# Designing a minibinder against dUTPase

The target was deoxyuridine 5'-triphosphate nucleotidohydrolase (dUTPase), the enzyme that hydrolyzes dUTP to dUMP and pyrophosphate. The site spanned several strands and their neighboring loops, and the binder was a helical chain of 63 residues.

Target sequence: MGSNIPSLQVKKLVDTARAPTRGSAFAAGYDIYSAKETVIPAKGKALVDTGIAIAVPEGTYGRVAPRSGLASKHFIDTGAGVIDADYRGEVKVLLFNFSDVDFTINEGDRIAQLVLERIYTPEVEVVEELAESVRGAGGFGSTGN

Starting binder: RSEEEIRRIFLRIFRRYFEDGEFSDFLRALQEEFGIDEEEAQAFMLYMLHEKRFTQRELYEDR

Computed backbone of the complex, before any changes:
């Protein structure tokens, strides 16, 4: 019984890049690593290189999310950025530093997480009527309204 | 202003400041454009970035 979910494909763009990894078999996100040292100034921002490009599986998109340790302990938050299935540019992580102390990201540090989310994008069909459902106009239950 | 207009204005200001500009100038631009204070501008920025599904291409790449 093998997986029927396509792989997350990763291309390393520089030698210092690291592939995303999950902390456990059931982790919701993949750790994303910095490809180089970057200083995030106090009360400032920095765009951090990951050195990777990815192809998320068909039927998904990628969401860049904050790493809870950075947020809770160092007041670092992410600028996000959705990765569509056809995006092939380098994955960028924008980090905001809300503290009064410069924060150094070292090469190979985990800076964010990537969450893959399934989506359905069927064709839109305009209809005259919607089929009735258990919860339709009559509400739940056998008694009606 | 419509939700789509607000999104477009936010993206324009974001792109102007986030590669080469100072973070404080970006927040000030939001304050002036939307008539809000600095704390509100920071919360607004995070809300927009986290909830409005801007793409990596929109935010970080020139087209």
């Amino acid at each position: 019984m093998g997986s029927n979910i396509p792989s997350l494909q990763v291309k390393k763009l520089v030698d210092t890049a690291r592939a995303p990894t999950r902390g456990s078999a059931f982790a919701a996100g993949y750790d994303i690593y910095s490809a180089k040292e970057t200083v995030i100034p106090a009360k400032g921002k920095a765009l951090v290189d990951t050195g990777i490009a990815i192809a998320v599986p068909e039927g998904t998109y990628g969401r860049v999310a904050p790493r809870s340790g950075l947020a809770s302990k160092h007041f670092i938050d992410t600028g996000a950025g959705v990765i569509d299935a056809d995006y092939r540019g380098e994955v960028k992580v924008l980090l905001f530093n809300f503290s009064d102390v410069d924060f150094t990201i070292n090469e190979g540090d985990r800076i964010a997480q990537l969450v893959l989310e399934r989506i359905y994008t069927p064709e839109v069909e305009v209809v005259e009527e919607l089929a009735e459902s258990v919860r339709g106009a009559g509400g739940f239950g056998s008694t009606g309204n | 202003r419509s939700e789509e207009e607000i999104r477009r204005i936010f993206l324009r200001i974001f792109r102007r400041y986030f590669e080469d500009g100072e973070f404080s100038d970006f927040l000030r631009a939001l304050q002036e454009e939307f008539g809000i204070d600095e704390e509100e501008a920071q919360a607004f920025m995070l809300y927009m970035l986290h909830e409005k599904r801007f793409t990596q291409r929109e935010l970080y790449e020139d087209r």

All structures were generated by a model, and the effects on binding were predicted from those interfaces, with nothing measured. Each design added several edits to the best design so far and was compared with it. Edits always refer to binder residues.

## Helix 3 and the flanking loops

Design 1 combined Gln42Arg, Met45Leu and His50Arg, all in helix 3, and was predicted to bind worse. Arg50 formed a salt bridge with target Asp77 but gave up the histidine's hydrogen bond to the backbone of target Thr78. Binder positions 23, 42 and 45 all loosened their hold on target Phe98, a loss the new charge pairing may not have repaid.

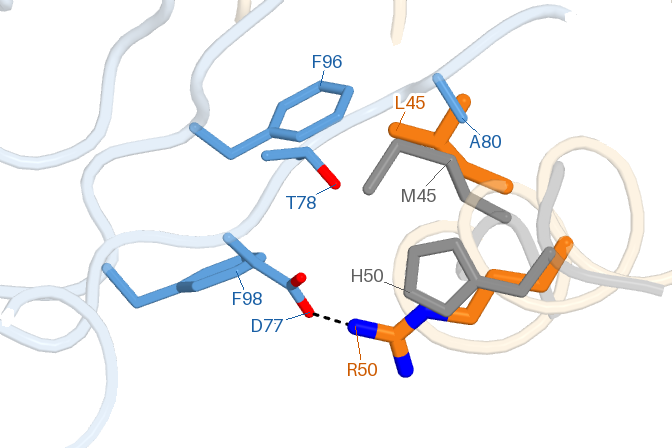
His50Arg and Met45Leu near target Asp77, Thr78, Phe96 and Phe98, with old side chains in gray, new ones in orange and target residues in blue. Here and below, any dashes link polar atoms that lie close in one sampled model; the text goes by what most predictions agree on, which may be fewer bonds.

Design 2 carried Gln42Met, Leu46Ile and Arg57Ser and was less likely to bind, by the model. Met42 still lay against target Phe98, and Ser57 against target Tyr87. Ile46, which branches closer to the backbone than leucine, no longer reached target Asp77. Binder Leu49 also parted from target Gly79, suggesting that helix 3 sat less snugly.

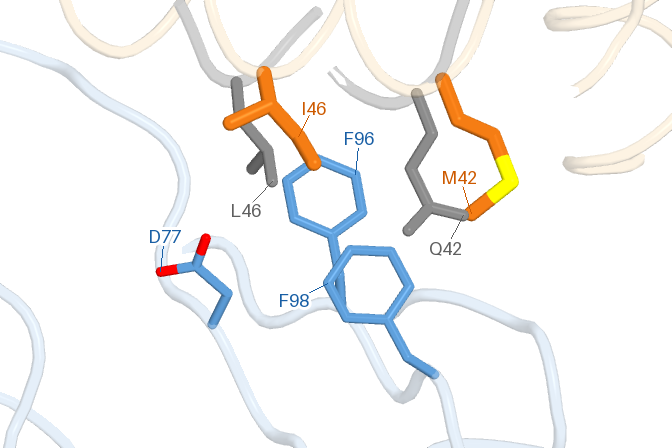
Leu46Ile and Gln42Met beside target Asp77, Phe96 and Phe98.

In design 3, Gly21Trp, Phe23Thr and Thr55Leu were together predicted to diminish binding. Trp21 traded a backbone hydrogen bond to target Lys45 for side-chain contact with that lysine and target Pro41, while Leu55 settled against target Val82. Thr23, in helix 2, hydrogen-bonded to the backbone of target Lys43 and Gly44 but left target Phe96 and Phe98, which the phenylalanine had covered. That lost nonpolar contact may have outweighed the gains.

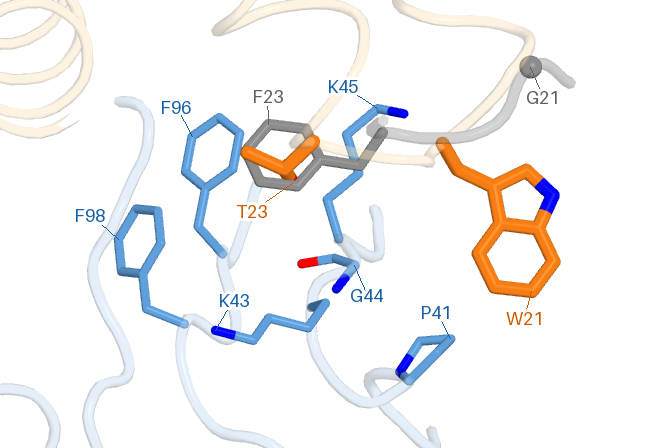
Phe23Thr and Gly21Trp with target Pro41, Lys43, Gly44, Lys45, Phe96 and Phe98.

Glu19Asp, Leu49Ile and Leu59Val, in design 4, were predicted to be very harmful. The model could not place this binder reliably, so its contacts were unknown. Glu19 and Leu59 had only grazed the target, whereas Leu49 had rested on target Gly79 and Phe96. A glycine leaves the backbone exposed, and fitting against it may depend on exact side-chain shape.

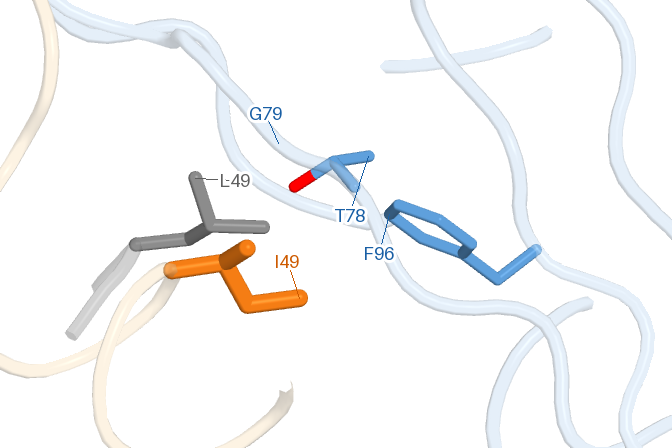
Leu49Ile next to target Thr78, Gly79 and Phe96.

With Met45Ile, Leu46Phe and Glu61Asp, design 5 was predicted to bind worse. Ile45 kept target Phe96 and Phe46 kept target Asp77, but both lost target Phe98. Near the binder's C-terminus, the shorter Asp61 failed to make the glutamate's hydrogen bond to target Tyr87. Chemically similar replacements thus seemed to lack the necessary reach or shape.

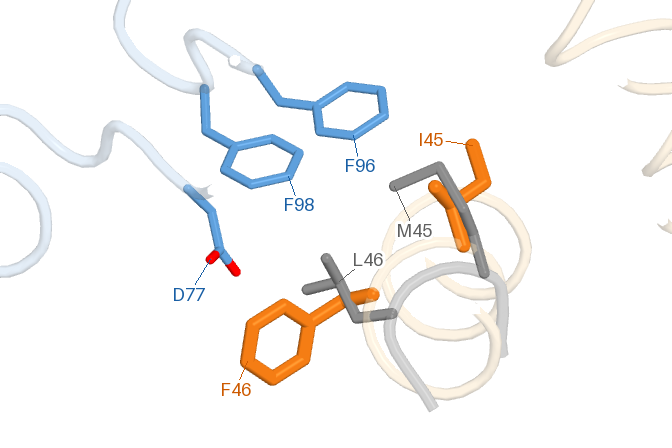
Leu46Phe and Met45Ile facing target Asp77, Phe96 and Phe98.

## Helix 2, helix 4 and the strands beneath them

Design 6 introduced Glu19Ala, Phe23Tyr and Leu49Asn, a set predicted to be harmful. Position 19 stayed at the fringe. Tyr23 retained target Gly44 and Phe96 but lost Lys43, Lys45 and Phe98. Asn49 gave up target Phe96 and hydrogen-bonded to the backbone of target Thr78 and Ala80, while binder His50 lost its own bond to Thr78. Polar groups must shed water to be buried, so these bonds may have been a poor trade.

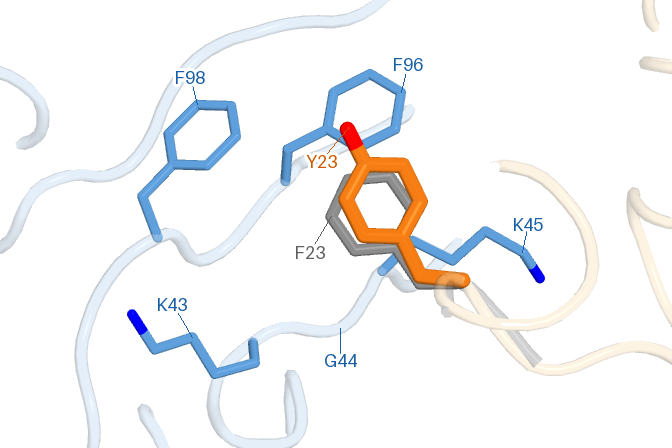
Phe23Tyr among target Lys43, Gly44, Lys45, Phe96 and Phe98.

Tyr17Asp, Phe18Gln and Phe23Gln left design 7 less likely to bind, by the model. Gln23 preserved the phenylalanine's contacts and added hydrogen bonds to the backbone of target Lys43, Gly44 and Asn97. Asp17 gained a backbone hydrogen bond to target Lys45, while positions 18 and 21 lost theirs. The contacts did not clearly explain the result, though replacing three aromatic residues with polar ones could have unsettled the binder's fold.

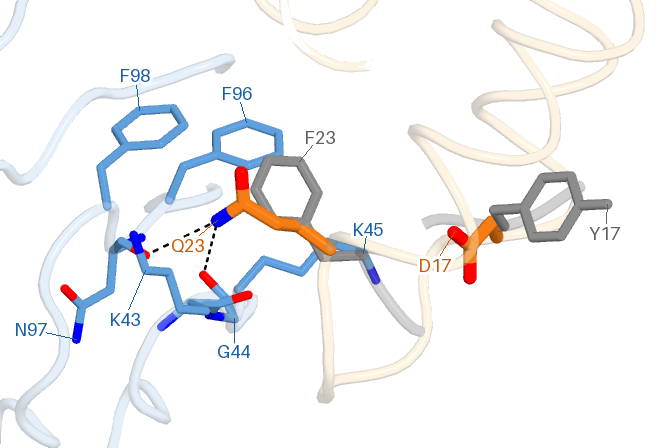
Phe23Gln and Tyr17Asp near target Lys43, Gly44, Lys45, Phe96, Asn97 and Phe98.

Design 8, with Phe14Trp, Tyr17Asn and Tyr60Ser, was predicted to bind far worse, and no dependable complex emerged. Phe14, in helix 1, had touched target Leu94. Tyr60, in helix 4, had lain across target Leu47, Lys92 and Leu94. Serine is too small to cover that largely nonpolar patch, a plausible cause that could not be separated from the other edits.

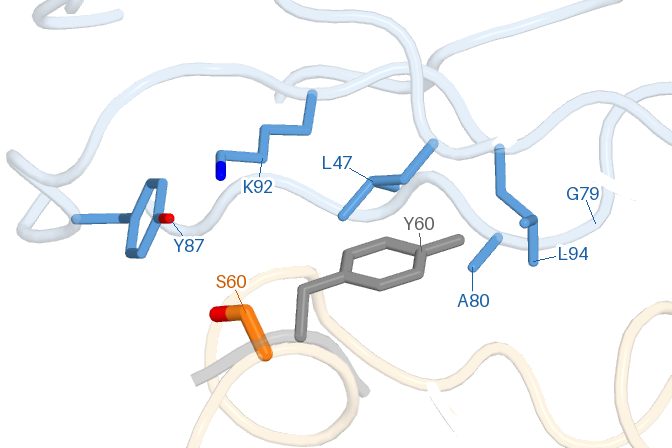
Tyr60Ser with target Leu47, Gly79, Ala80, Tyr87, Lys92 and Leu94.

Design 9 brought together Phe23Leu, Phe26Met and Tyr60Phe and was predicted to boost binding greatly. Leu23 stayed on target Gly44, Lys45 and Phe96, and Met26 reached Lys45, where Phe26 had made no consistent contact. Phe60 kept the tyrosine's patch and replaced its hydrogen bond to the backbone of target Ala80 with close nonpolar contact. Binder Gln56 now bonded to that backbone, so the hydroxyl may have been dispensable. No edit could be credited alone, and all three were carried forward in the new best design so far.

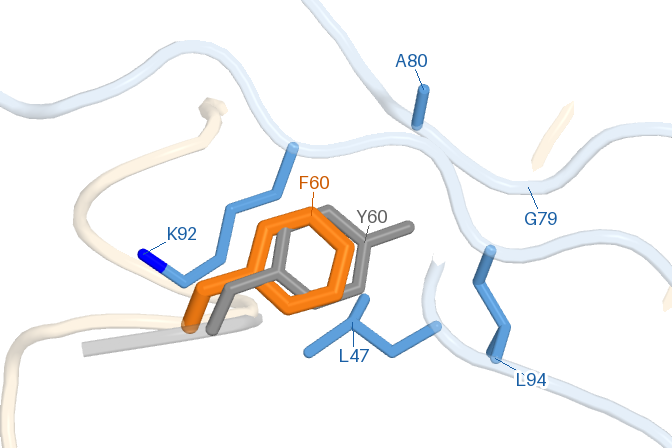
Tyr60Phe amid target Leu47, Gly79, Ala80, Lys92 and Leu94.

## The Val82 loop and its surroundings

Asp20Gln, Gln42Met and Phe54Leu, in design 10, were predicted to be harmless, leaving binding about the same, and were not kept. Gln20 gained a backbone hydrogen bond to target Lys45 and Met42 stayed on target Phe98, although binder Leu46 lost target Asp77 and Phe96. Leu54 retained the backbone-to-backbone hydrogen bond with target Val82, which probably did not need an aromatic side chain.

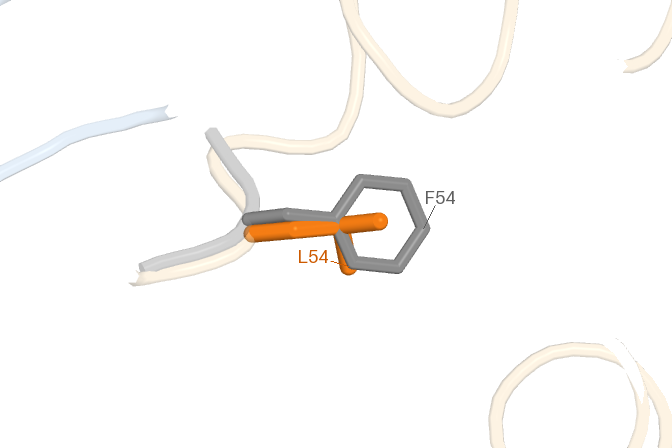
Phe54Leu, with no target residue near enough to be drawn.

Design 11 paired Phe18Glu with two larger side chains, Leu49Phe and Gln56Trp, and was much less likely to bind, by the model. Glu18 kept its backbone bond to target Lys45 but lost target Leu47, while Phe49 touched the same residues as leucine had. Trp56, in helix 4, still paired with the backbone of target Val82 but lost the glutamine's hydrogen bonds to the backbone of target Ala80 and Lys92. Binder Phe60 also came away from those two residues, suggesting that the bulky ring disturbed its neighbor.

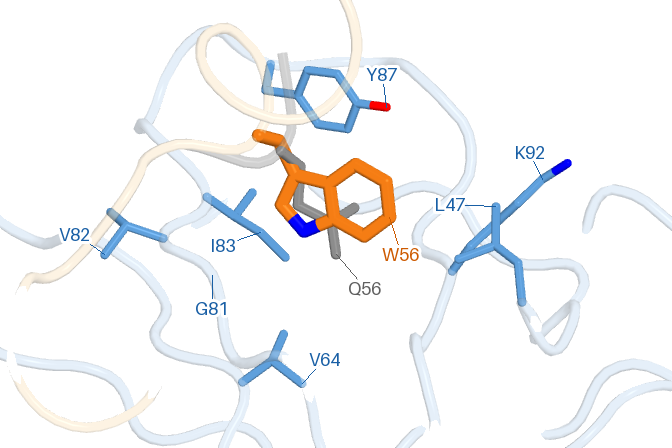
Gln56Trp surrounded by target Leu47, Val64, Gly81, Val82, Ile83, Tyr87 and Lys92.

For design 12, Gln42Met, Arg57Ser and Leu59Tyr were predicted to diminish binding sharply, and the binder's position was left uncertain. Arg57 had formed a salt bridge with target Asp86, which serine cannot do. Leu59 had just brushed target Ala80 and Gly81, where tyrosine might not fit. Because Gln42Met had been tolerated in design 10, the helix 4 edits were the likelier causes.

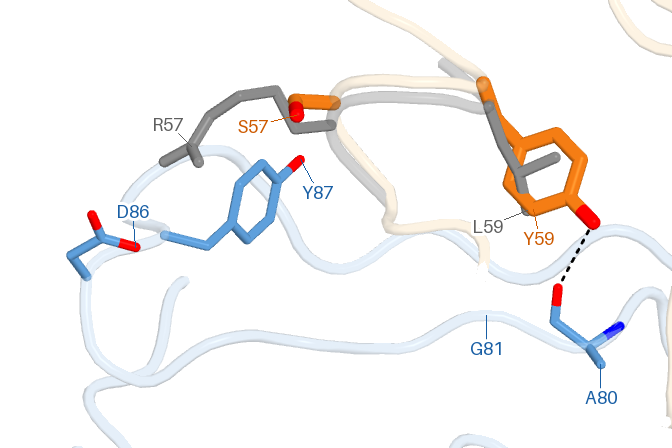
Arg57Ser and Leu59Tyr near target Ala80, Gly81, Asp86 and Tyr87.

Design 13 contained Leu49His, Thr55Phe and the reversion Phe60Tyr, and was predicted to bind much worse. No trustworthy arrangement was found for it. The edits put a polar ring where leucine had met target Gly79 and Phe96, enlarged the loop residue against target Val82, and restored a hydroxyl near target Ala80. Tyr60 had been compatible with a modelled complex before, so it was unlikely to be the whole explanation.

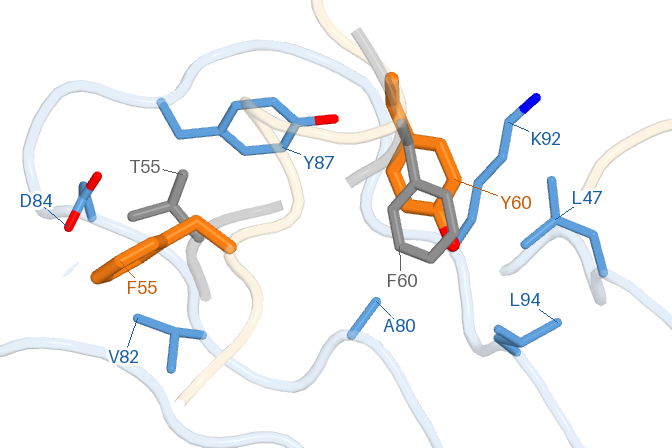
Phe60Tyr and Thr55Phe with target Leu47, Ala80, Val82, Asp84, Tyr87, Lys92 and Leu94.

## Around target Lys45 and Phe96

Leu23Trp, Arg53Trp and Thr55Tyr, in design 14, were predicted to be severely harmful, and the model again settled on no reliable binding mode. Leu23 had fitted against target Gly44, Lys45 and Phe96, Arg53 had hydrogen-bonded to target Tyr61, and Thr55 had touched target Val82. Large, rigid rings could have crowded any of these places.

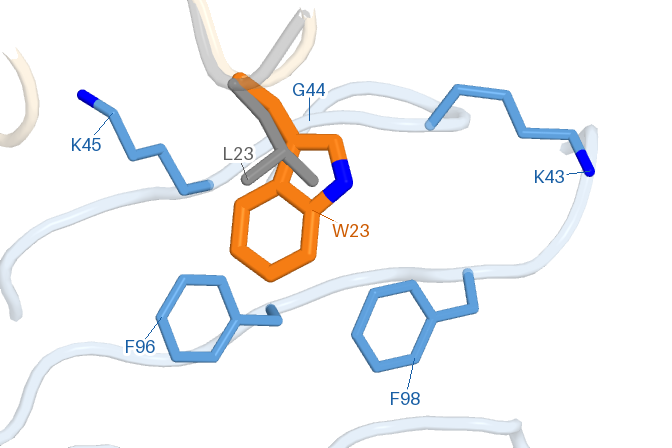
Leu23Trp, laid onto the earlier design's pose, with target Lys43, Gly44, Lys45, Phe96 and Phe98.

Design 15, made with Phe18Tyr, Gln42Lys and Leu46Met, was predicted to bind better. Tyr18 preserved the contacts with target Lys45 and Leu47, and Met46 those with target Asp77, Phe96 and Phe98. Lys42 stayed on Phe98 despite lying near the like charge of target Lys43. Elsewhere, binder His50 reached target Pro66 and binder Arg53 regained target Val82. Flexible methionine may have let helix 3 settle, but the contacts singled out no cause. This became the best design so far, with all three edits retained.

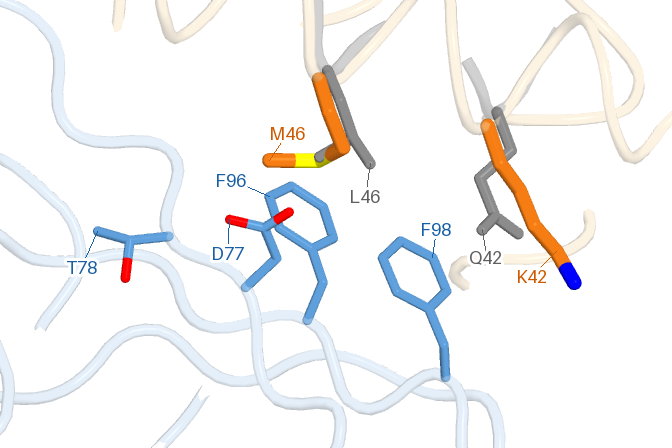
Leu46Met and Gln42Lys beside target Asp77, Thr78, Phe96 and Phe98.

Tyr18Lys, Leu49Ala and Glu61Ser made design 16 far less likely to bind, by the model. Lys18 lost the backbone bond to target Lys45 and only skimmed target Leu47. Ala49 no longer reached target Phe96, and Ser61 lost target Tyr87. New contacts from binder Glu19 and Asp20 apparently could not offset losses spread across the interface.

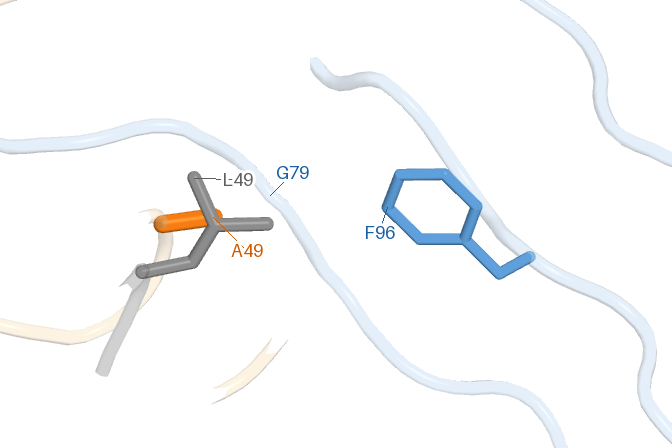
Leu49Ala opposite target Gly79 and Phe96.

## What the target wants from a binder

Design 15 was the best overall, with a confidently modelled interface and far better predicted binding than the start. It carried Phe18Tyr, Phe23Leu, Phe26Met, Gln42Lys, Leu46Met and Tyr60Phe.

Final binder: RSEEEIRRIFLRIFRRYYEDGELSDMLRALQEEFGIDEEEAKAFMMYMLHEKRFTQRELFEDR

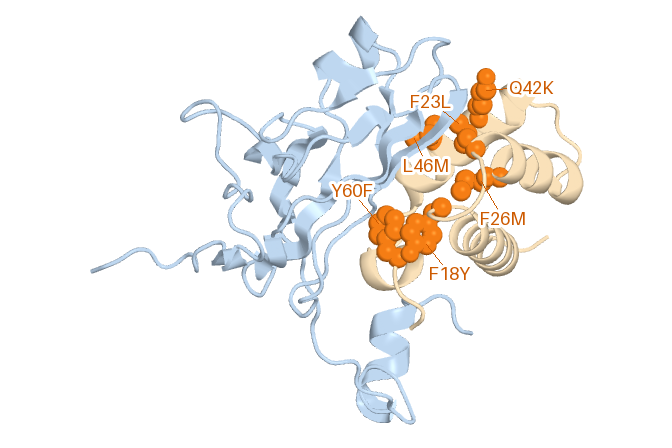
The whole final complex, with the target in pale blue, the binder in pale orange and side chains that differ from the start as orange spheres.

The predictions favored nonpolar cover on two target patches. Binder Leu23, Met45, Met46 and Leu49 gathered around target Phe96, with Leu23 and Met46 also reaching Phe98. Aromatic residues at binder positions 14, 18 and 60 covered target Leu47 and Leu94, while binder Met26 lay against target Lys45.

They also favored keeping specific polar links. The binder backbone at positions 17, 18 and 21 held target Lys45, and at 54 and 56 it paired with target Val82. Binder His50 bonded to target Asp77 and Thr78, Gln56 to the backbone of target Ala80 and Lys92, Arg57 to target Asp86, and Glu61 to target Tyr87. Binder positions 20, 42 and 54 tolerated some change.

Since edits always came in groups, the cautions remained inferences. The predictions argued against replacing binder Leu49, placing polar residues or tryptophan at 23, adding large rings at 53, 55, 56 or 59, and shortening 57, 60 or 61. Extra hydrogen bonds and salt bridges did not improve predicted binding in designs that gave up nonpolar contact to make them.